# Designing a minibinder for a bacterial ArsR-type protein

The target is a bacterial HTH arsR-type domain-containing protein.

Target sequence: MSARGMDERIFQMHAEICKSLSSPVRLKILNSLREGEKSVEEMARRLDLPKANLSQHLAVLRQRKIVMTRRAGLNIYYKIANPKMIKACDILREVLFEQLKDGEKLVRSITKIK

Starting binder sequence: SYTGYSDAELLEMYEDGIASLSEMLDEYEREGLLDNPELRADYEEYKEYRAEGRAAIRELRRRLAA

Folding the sequences together gives this model.
Amino acid sequence: MSARGMDERIFQMHAEICKSLSSPVRLKILNSLREGEKSVEEMARRLDLPKANLSQHLAVLRQRKIVMTRRAGLNIYYKIANPKMIKACDILREVLFEQLKDGEKLVRSITKIK
Amino acid sequence: SYTGYSDAELLEMYEDGIASLSEMLDEYEREGLLDNPELRADYEEYKEYRAEGRAAIRELRRRLAA
């Protein structure tokens, strides 16, 4: 198996993870699970989402192994499969905030009378 | 629902979910994964979520057109 073939496969797998995160709804789901596992009912209430929409997005995250389920009797709880996913999202949010800060400084310099 | 989301915002959220589910379902079909009973059960579940999302989209579009 060539090293180039393995490199291409790894980039493809990495892109699939990124696609899973390219949804505002899915990012909100991950943020809500930061504090611990939650049921679909609890997430729907906290996120103000219809359960049908939430379930669609949870299926995407589960299929891509970003979240996992735990069964306790009749209840199903979702949790983040790897905490490093939250750290990665936090780093991306830092980049976003730095970009917004730079844009604010530019606007302020253009309108420096204020 | 008692949410802060408009019908247009909800439509976008459902369309986003549908796009992602459809891509996943296509992968299952293309990769020949349906012979595995566990993966087949997931596939059927995802189709149900997609059908529910499509029904919601039809209703939201109807309300936005009114």
């Amino acid at each position: 198996m060539s090293a180039r073939g393995m490199d291409e496969r790894i980039f493809q797998m990495h892109a699939e993870i990124c696609k899973s995160l390219s949804s505002p709804v899915r990012l909100k789901i991950l943020n809500s699970l930061r504090e611990g596992e939650k049921s679909v009912e609890e997430m729907a209430r906290r996120l103000d989402l219809p359960k049908a929409n939430l379930s669609q997005h949870l299926a995407v995250l589960r299929q891509r192994k970003i979240v996992m389920t735990r069964r306790a009797g009749l209840n199903i709880y979702y949790k983040i499969a790897n905490p490093k996913m939250i750290k990665a999202c936090d780093i991306l949010r830092e980049v976003l905030f730095e970009q917004l800060k730079d844009g604010e400084k530019l606007v302020r310099s253009i309108t420096k009378i204020k | 629902s008692y949410t802060g989301y408009s019908d247009a915002e909800l439509l976008e959220m459902y369309e986003d979910g549908i796009a992602s589910l459809s891509e996943m379902l296509d992968e299952y079909e293309r990769e020949g994964l349906l012979d595995n009973p566990e993966l087949r059960a997931d596939y059927e579940e995802y189709k149900e979520y997609r059908a529910e999302g499509r029904a919601a989209i039809r209703e939201l579009r109807r309300r936005l057109a009114a």

Every structure and binding outcome described here is a computational prediction, not a measurement.

## L10P and G53A

What happens when the binder takes proline in its first helix and alanine in its second? The pair is expected to hurt badly. Binder Leu10 rested against target Pro50 and Gly53 grazed target Gln56, but the variant cannot be placed reliably. Proline disrupts helical hydrogen bonding and is a plausible cause, although alanine could also crowd the interface.

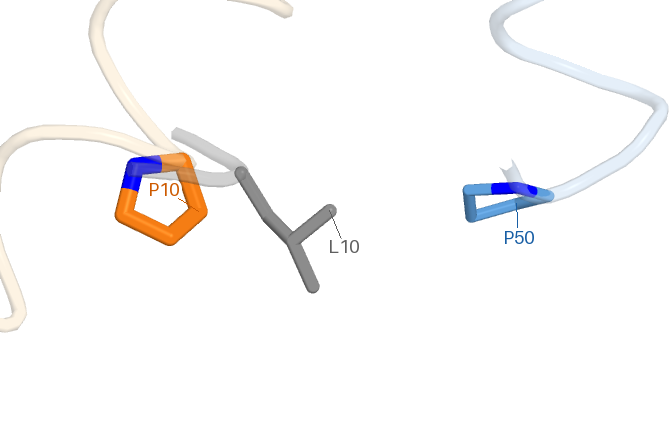
L10P near target Pro50, laid onto the earlier pose, with the old side chain gray, the new one orange and target residues blue. Throughout, dashed lines are the polar contacts of just the one model drawn; the text counts only contacts that most of the models share.

## Y46S and Y49H

Can smaller side chains replace two tyrosines in the binder's second helix? This is expected to hurt. Tyr46 covered target Ala59 and Gln63, while Tyr49 lay across target Ser55, Gln56 and Ala59. The variant's position is uncertain, perhaps because serine and histidine offer less surface to this target helix.

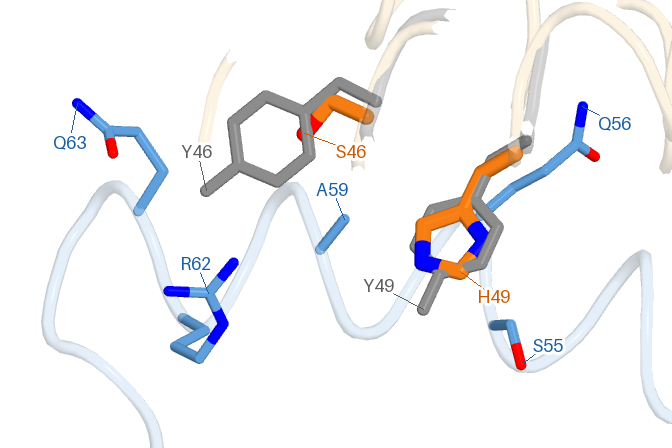
Y49H and Y46S with target Ser55, Gln56, Ala59, Arg62 and Gln63.

## E23A and R50L

How does the binder fare with one charge removed from each helix? The mutations are expected to hurt, and no dependable pose emerges. Binder Glu23 formed a salt bridge with target Lys19, despite sitting near the like-charged target Glu16. Binder Arg50 had no regular partner on the target, so the missing bridge is the more visible explanation.

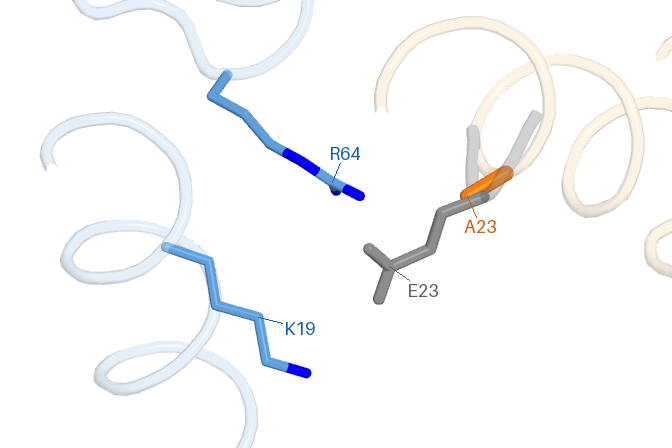
E23A with target Lys19 and Arg64.

## G4R and M24I

What about arginine in the binder's opening loop and isoleucine in its first helix? Together they are expected to help, making this the best design so far. Arg4 gains a backbone hydrogen bond to target Asp48, which glycine did not steadily reach. Ile24 keeps methionine's contacts with target Val60 and Gln63, and its less flexible side chain may suit that patch.

Elsewhere, binder Asp16 gains a salt bridge to target Arg26 and binder Leu21 reaches target Val60, while binder Tyr14 leaves target Pro50. Both mutations carry forward.

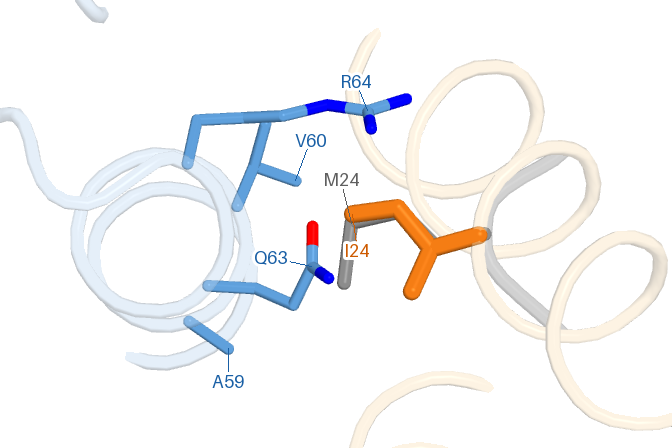
M24I with target Ala59, Val60, Gln63 and Arg64.

## I24Q and E45T

Will the binder accept polar, uncharged residues at position 24 and in its second helix? A large cost is predicted: the pair is expected to hurt, leaving no trustworthy pose. Glutamine puts an amide where Ile24 met the nonpolar target Val60, and threonine cannot reproduce Glu45's salt bridge to target Arg62. Either could matter.

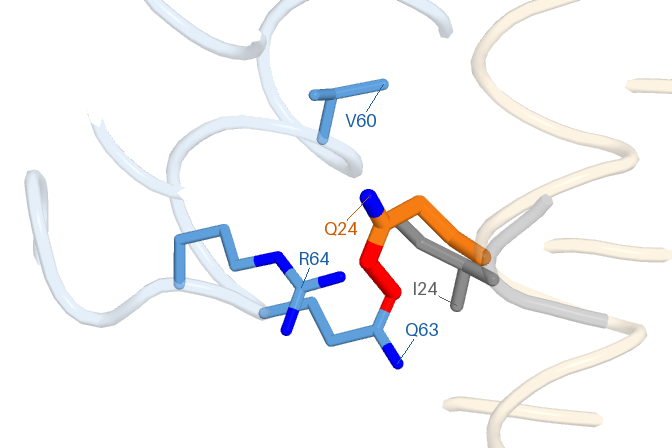
I24Q with target Val60, Gln63 and Arg64.

## R4A, I24L and E52D

How do a trimmed loop residue, an isomer of isoleucine and a shorter acid in the binder's second helix combine? They are expected to hurt. Ala4 keeps the backbone hydrogen bond to target Asp48, so that bond does not require arginine. Leu24 still touches target Gln63 but loses Val60, and Asp52 gives up a faint contact with target Ala52.

Binder Leu21 also leaves Val60, and binder Asp16 loses its bridge to target Arg26, despite gains elsewhere. Shape may therefore matter at position 24, beyond hydrophobicity alone.

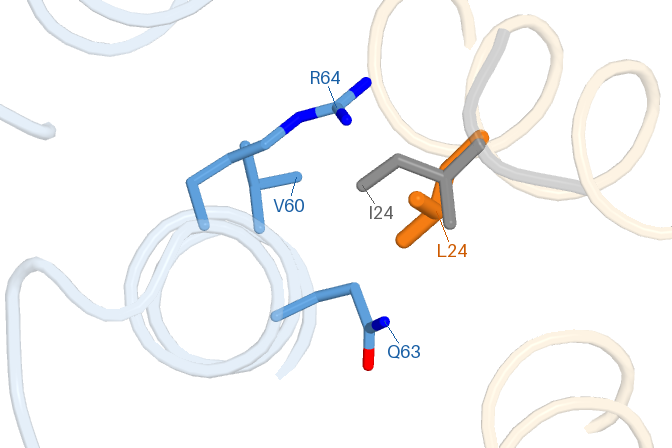
I24L with target Val60, Gln63 and Arg64.

## R4N and Y49H

What if the binder has asparagine in the loop and histidine at position 49? This is expected to make little difference, so the best design so far stays. Asn4 preserves the backbone bond to target Asp48. His49 retains target Ser55 and Gln56 while losing Ala59. That tolerance casts suspicion on Y46S in the earlier pairing, though the surrounding sequence differs.

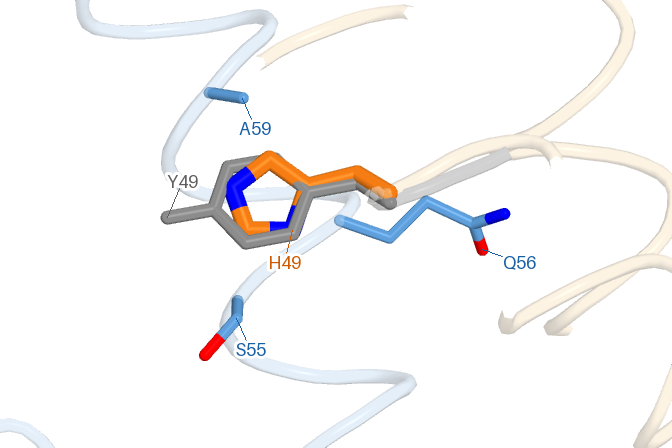
Y49H with target Ser55, Gln56 and Ala59.

## T3V, E23D and E45D

Can the binder's glutamates be shortened, alongside a valine in the loop? The combination is expected to hurt. Val3 brushes target Asp48 as threonine did, but Asp23 loses the salt bridge to target Lys19 and Asp45 loses the one to target Arg62. Aspartate has the same charge with one less carbon, suggesting that reach matters. New hydrogen bonds from binder Tyr28 and Tyr46 to target Gln63 apparently fail to compensate.

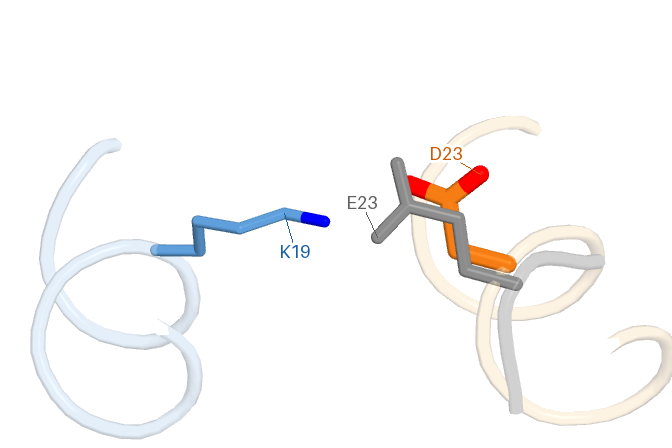
E23D with target Lys19.

## T3P and E45L

Would proline in the binder's loop and leucine at position 45 suit the target? These mutations are expected to hurt. Pro3 keeps a glancing contact with target Asp48, while uncharged Leu45 gives up target Arg62. Binder Tyr49 also leaves target Gln56. Binder Tyr28 and Tyr46 again bond to target Gln63, but the lost salt bridge may outweigh them.

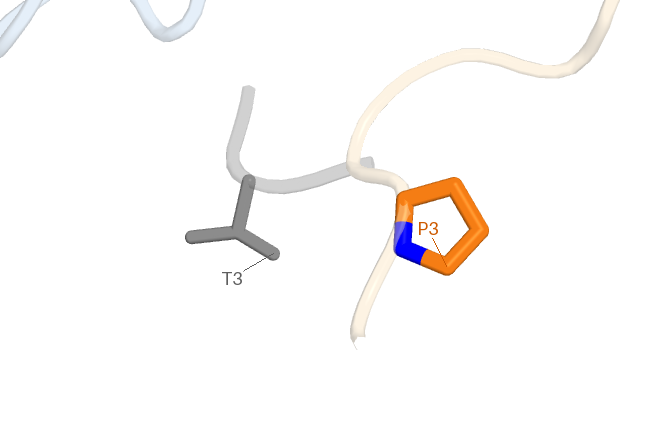
T3P, with the earlier binder laid onto the variant's pose and no target residue close enough to draw.

## Y2S, Y5W and Y14T

What follows from replacing two binder tyrosines in the loop and one in the first helix? The set is expected to hurt severely, and the model cannot settle on a placement. Tyr2 had no lasting target contact. Tyr5, however, hydrogen-bonded to target Lys28 and leaned on target Leu49, while Tyr14 covered target Ala52 and Asn53. Tryptophan lacks tyrosine's hydroxyl and threonine its broad ring, so both are plausible culprits.

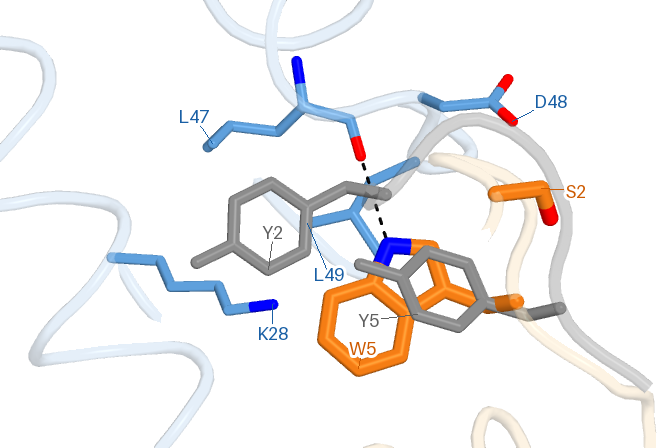
Y5W and Y2S with target Lys28, Leu47, Asp48 and Leu49.

## Y14F, Y28M and Y49I

Now suppose tyrosines in both binder helices become nonpolar residues: what then? The trio is expected to help, and it becomes the best design so far. Phe14 adds target Pro50 and Gln56 to tyrosine's contacts with Ala52 and Asn53, possibly because the ring settles more closely without its hydroxyl. Met28 only skims target Gln63, where tyrosine sat firmly, and Ile49 keeps target Ser55 and Gln56 but not Ala59.

Binder Ile18 now meets Gln56 and binder Tyr46 bonds to Gln63, while binder Leu21's packing and the bridge from binder Asp16 to target Arg26 fade. Phe14 is a tempting explanation, but all three mutations carry forward together.

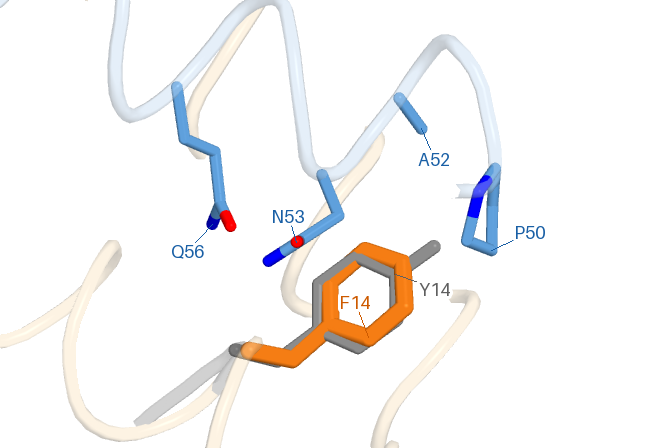
Y14F with target Pro50, Ala52, Asn53 and Gln56.

## M13I and E45L

Does isoleucine in the binder's first helix work with leucine in its second? This variant is expected to hurt greatly, with no credible pose. Met13 nestled against target Val25 and Leu49 and made backbone hydrogen bonds with target Asn53 and His57. Branched isoleucine may be unable to follow methionine's longer, flexible path. Leu45 also removes the charge that paired with target Arg62.

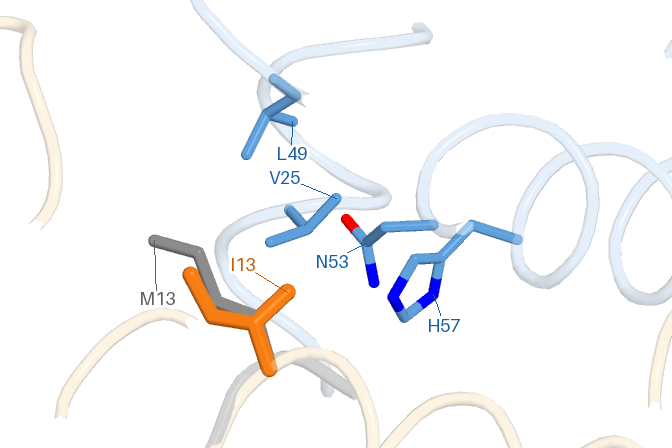
M13I with target Val25, Leu49, Asn53 and His57.

## F14Q, E23R and E45I

What if the binder trades a ring for an amide, reverses one charge and removes another? Those changes are expected to hurt heavily. Gln14 hydrogen-bonds to target Asn53 and Gln56 but abandons phenylalanine's contacts with Pro50 and Ala52. Arg23 loses the bridge to target Lys19 and sits near the like-charged target Arg26, while Ile45 loses target Arg62. Added hydrogen bonds seem poor payment for lost packing and charge pairing.

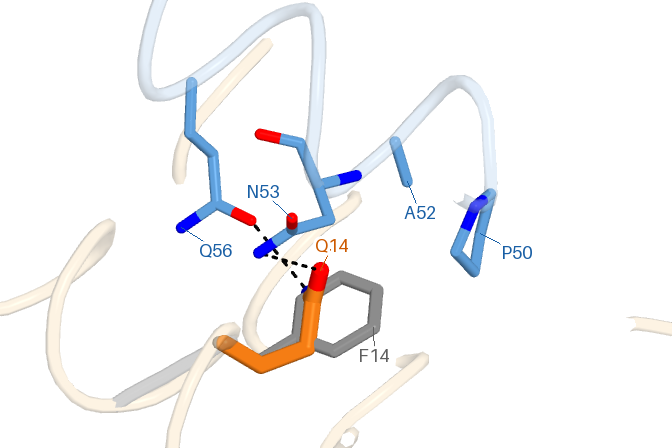
F14Q with target Pro50, Ala52, Asn53 and Gln56.

## I18D, L39K and E44D

How does the binder respond to aspartate in its first helix, with lysine and aspartate in its second? The mutations are expected to help substantially, and all three enter the best design so far. Asp18 touches target Gln56 more lightly than isoleucine did, and positions 39 and 44 have no consistent target contact before or after.

Binder Phe14 gains a backbone hydrogen bond with Gln56, and binder Met28 settles against target Gln63. These shifts hardly explain so large a gain. Replacing hydrophobic side chains with charged ones might favor the binder's fold or positioning.

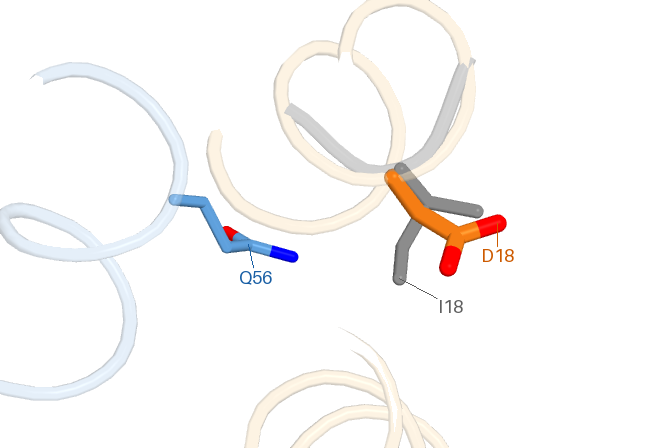
I18D with target Gln56.

## R4K, D16S and L21Y

Can the binder take lysine in the loop, plus serine and tyrosine in its first helix? Here the changes are expected to hurt sharply, and the pose becomes unreliable. Arg4 lay against target Asp48 and made a backbone bond to it. Asp16 hydrogen-bonded to target Ser23 and touched target His57, while Leu21 just reached target Ala59 and Val60. Lysine preserves the charge, so likelier problems are serine's shorter reach or tyrosine's bulk.

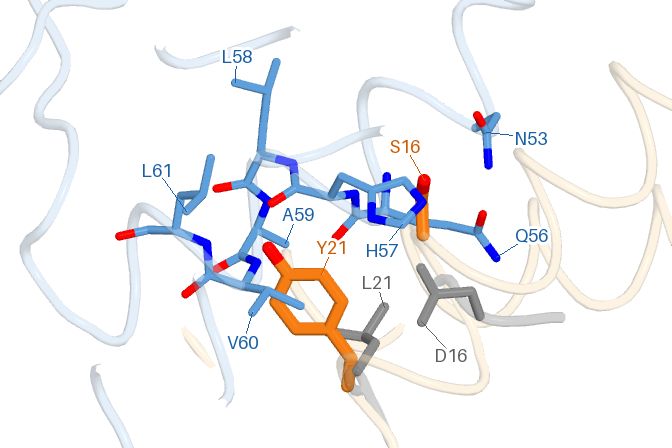
L21Y and D16S, laid onto the earlier pose, with target Asn53, Gln56, His57, Leu58, Ala59, Val60 and Leu61.

## R4S and F14Y

What does serine in the binder's loop do when tyrosine returns to position 14? The pair is expected to hurt a great deal. Ser4 loses the backbone bond to target Asp48 and only grazes it. Tyr14 retains target Ala52 and Asn53 but loses Pro50 and Gln56. Binder Tyr5 also loses its bond to target Lys28, and binder Met13 lets go of target Val25 and His57.

The hydroxyl may shift this end of the binder, but earlier designs accommodated Tyr14, and Ser4 could share responsibility.

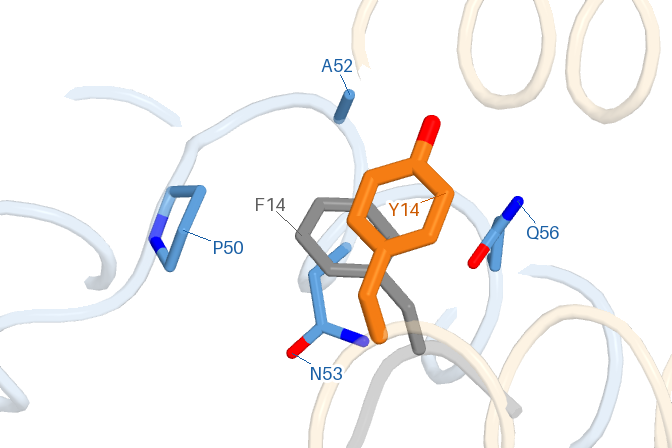
F14Y with target Pro50, Ala52, Asn53 and Gln56.

## What this target wants

The best design overall carries G4R, Y14F, I18D, M24I, Y28M, L39K, E44D and Y49I. It is predicted to bind far better than the starting design, with a confidently modelled interface.

Final binder sequence: SYTRYSDAELLEMFEDGDASLSEILDEMEREGLLDNPEKRADYDEYKEIRAEGRAAIRELRRRLAA

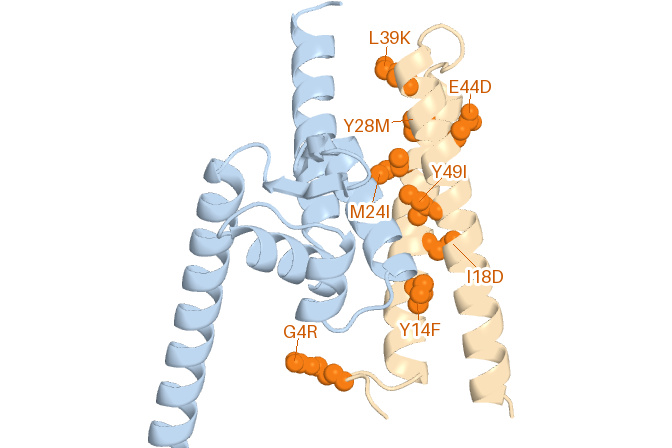
The final complex, with the target pale blue, the binder pale orange and side chains that differ from the start as orange spheres.

The predictions favor nonpolar side chains of particular shapes along the binder's first helix: Leu10 against target Pro50, flexible Met13 against Val25 and Leu49, Phe14 across Pro50, Ala52, Asn53 and Gln56, and branched Ile24 against Val60 and Gln63. In the second helix they favor a broad ring, Tyr46, over target Ala59, Arg62 and Gln63. Binder position 49, facing target Ser55 and Gln56, is more forgiving.

Around this core, they favor acids long enough to reach the target's positive charges, with binder Glu23 meeting Lys19 and binder Glu45 meeting Arg62. In the final model, binder Asp42 also pairs with Arg62, and binder Glu27 with Arg64. Hydrogen bonds join binder Tyr5 to target Lys28, binder Asp16 to target Ser23, and binder Ser20 to target Arg26. Binder position 4 can make its backbone bond to target Asp48 with several different side chains.

The predictions argue against proline at binder position 10, small or polar replacements in the packed core, and shortening, neutralizing or reversing Glu23 or Glu45. Because every variant combines mutations, these preferences for individual positions remain inferences.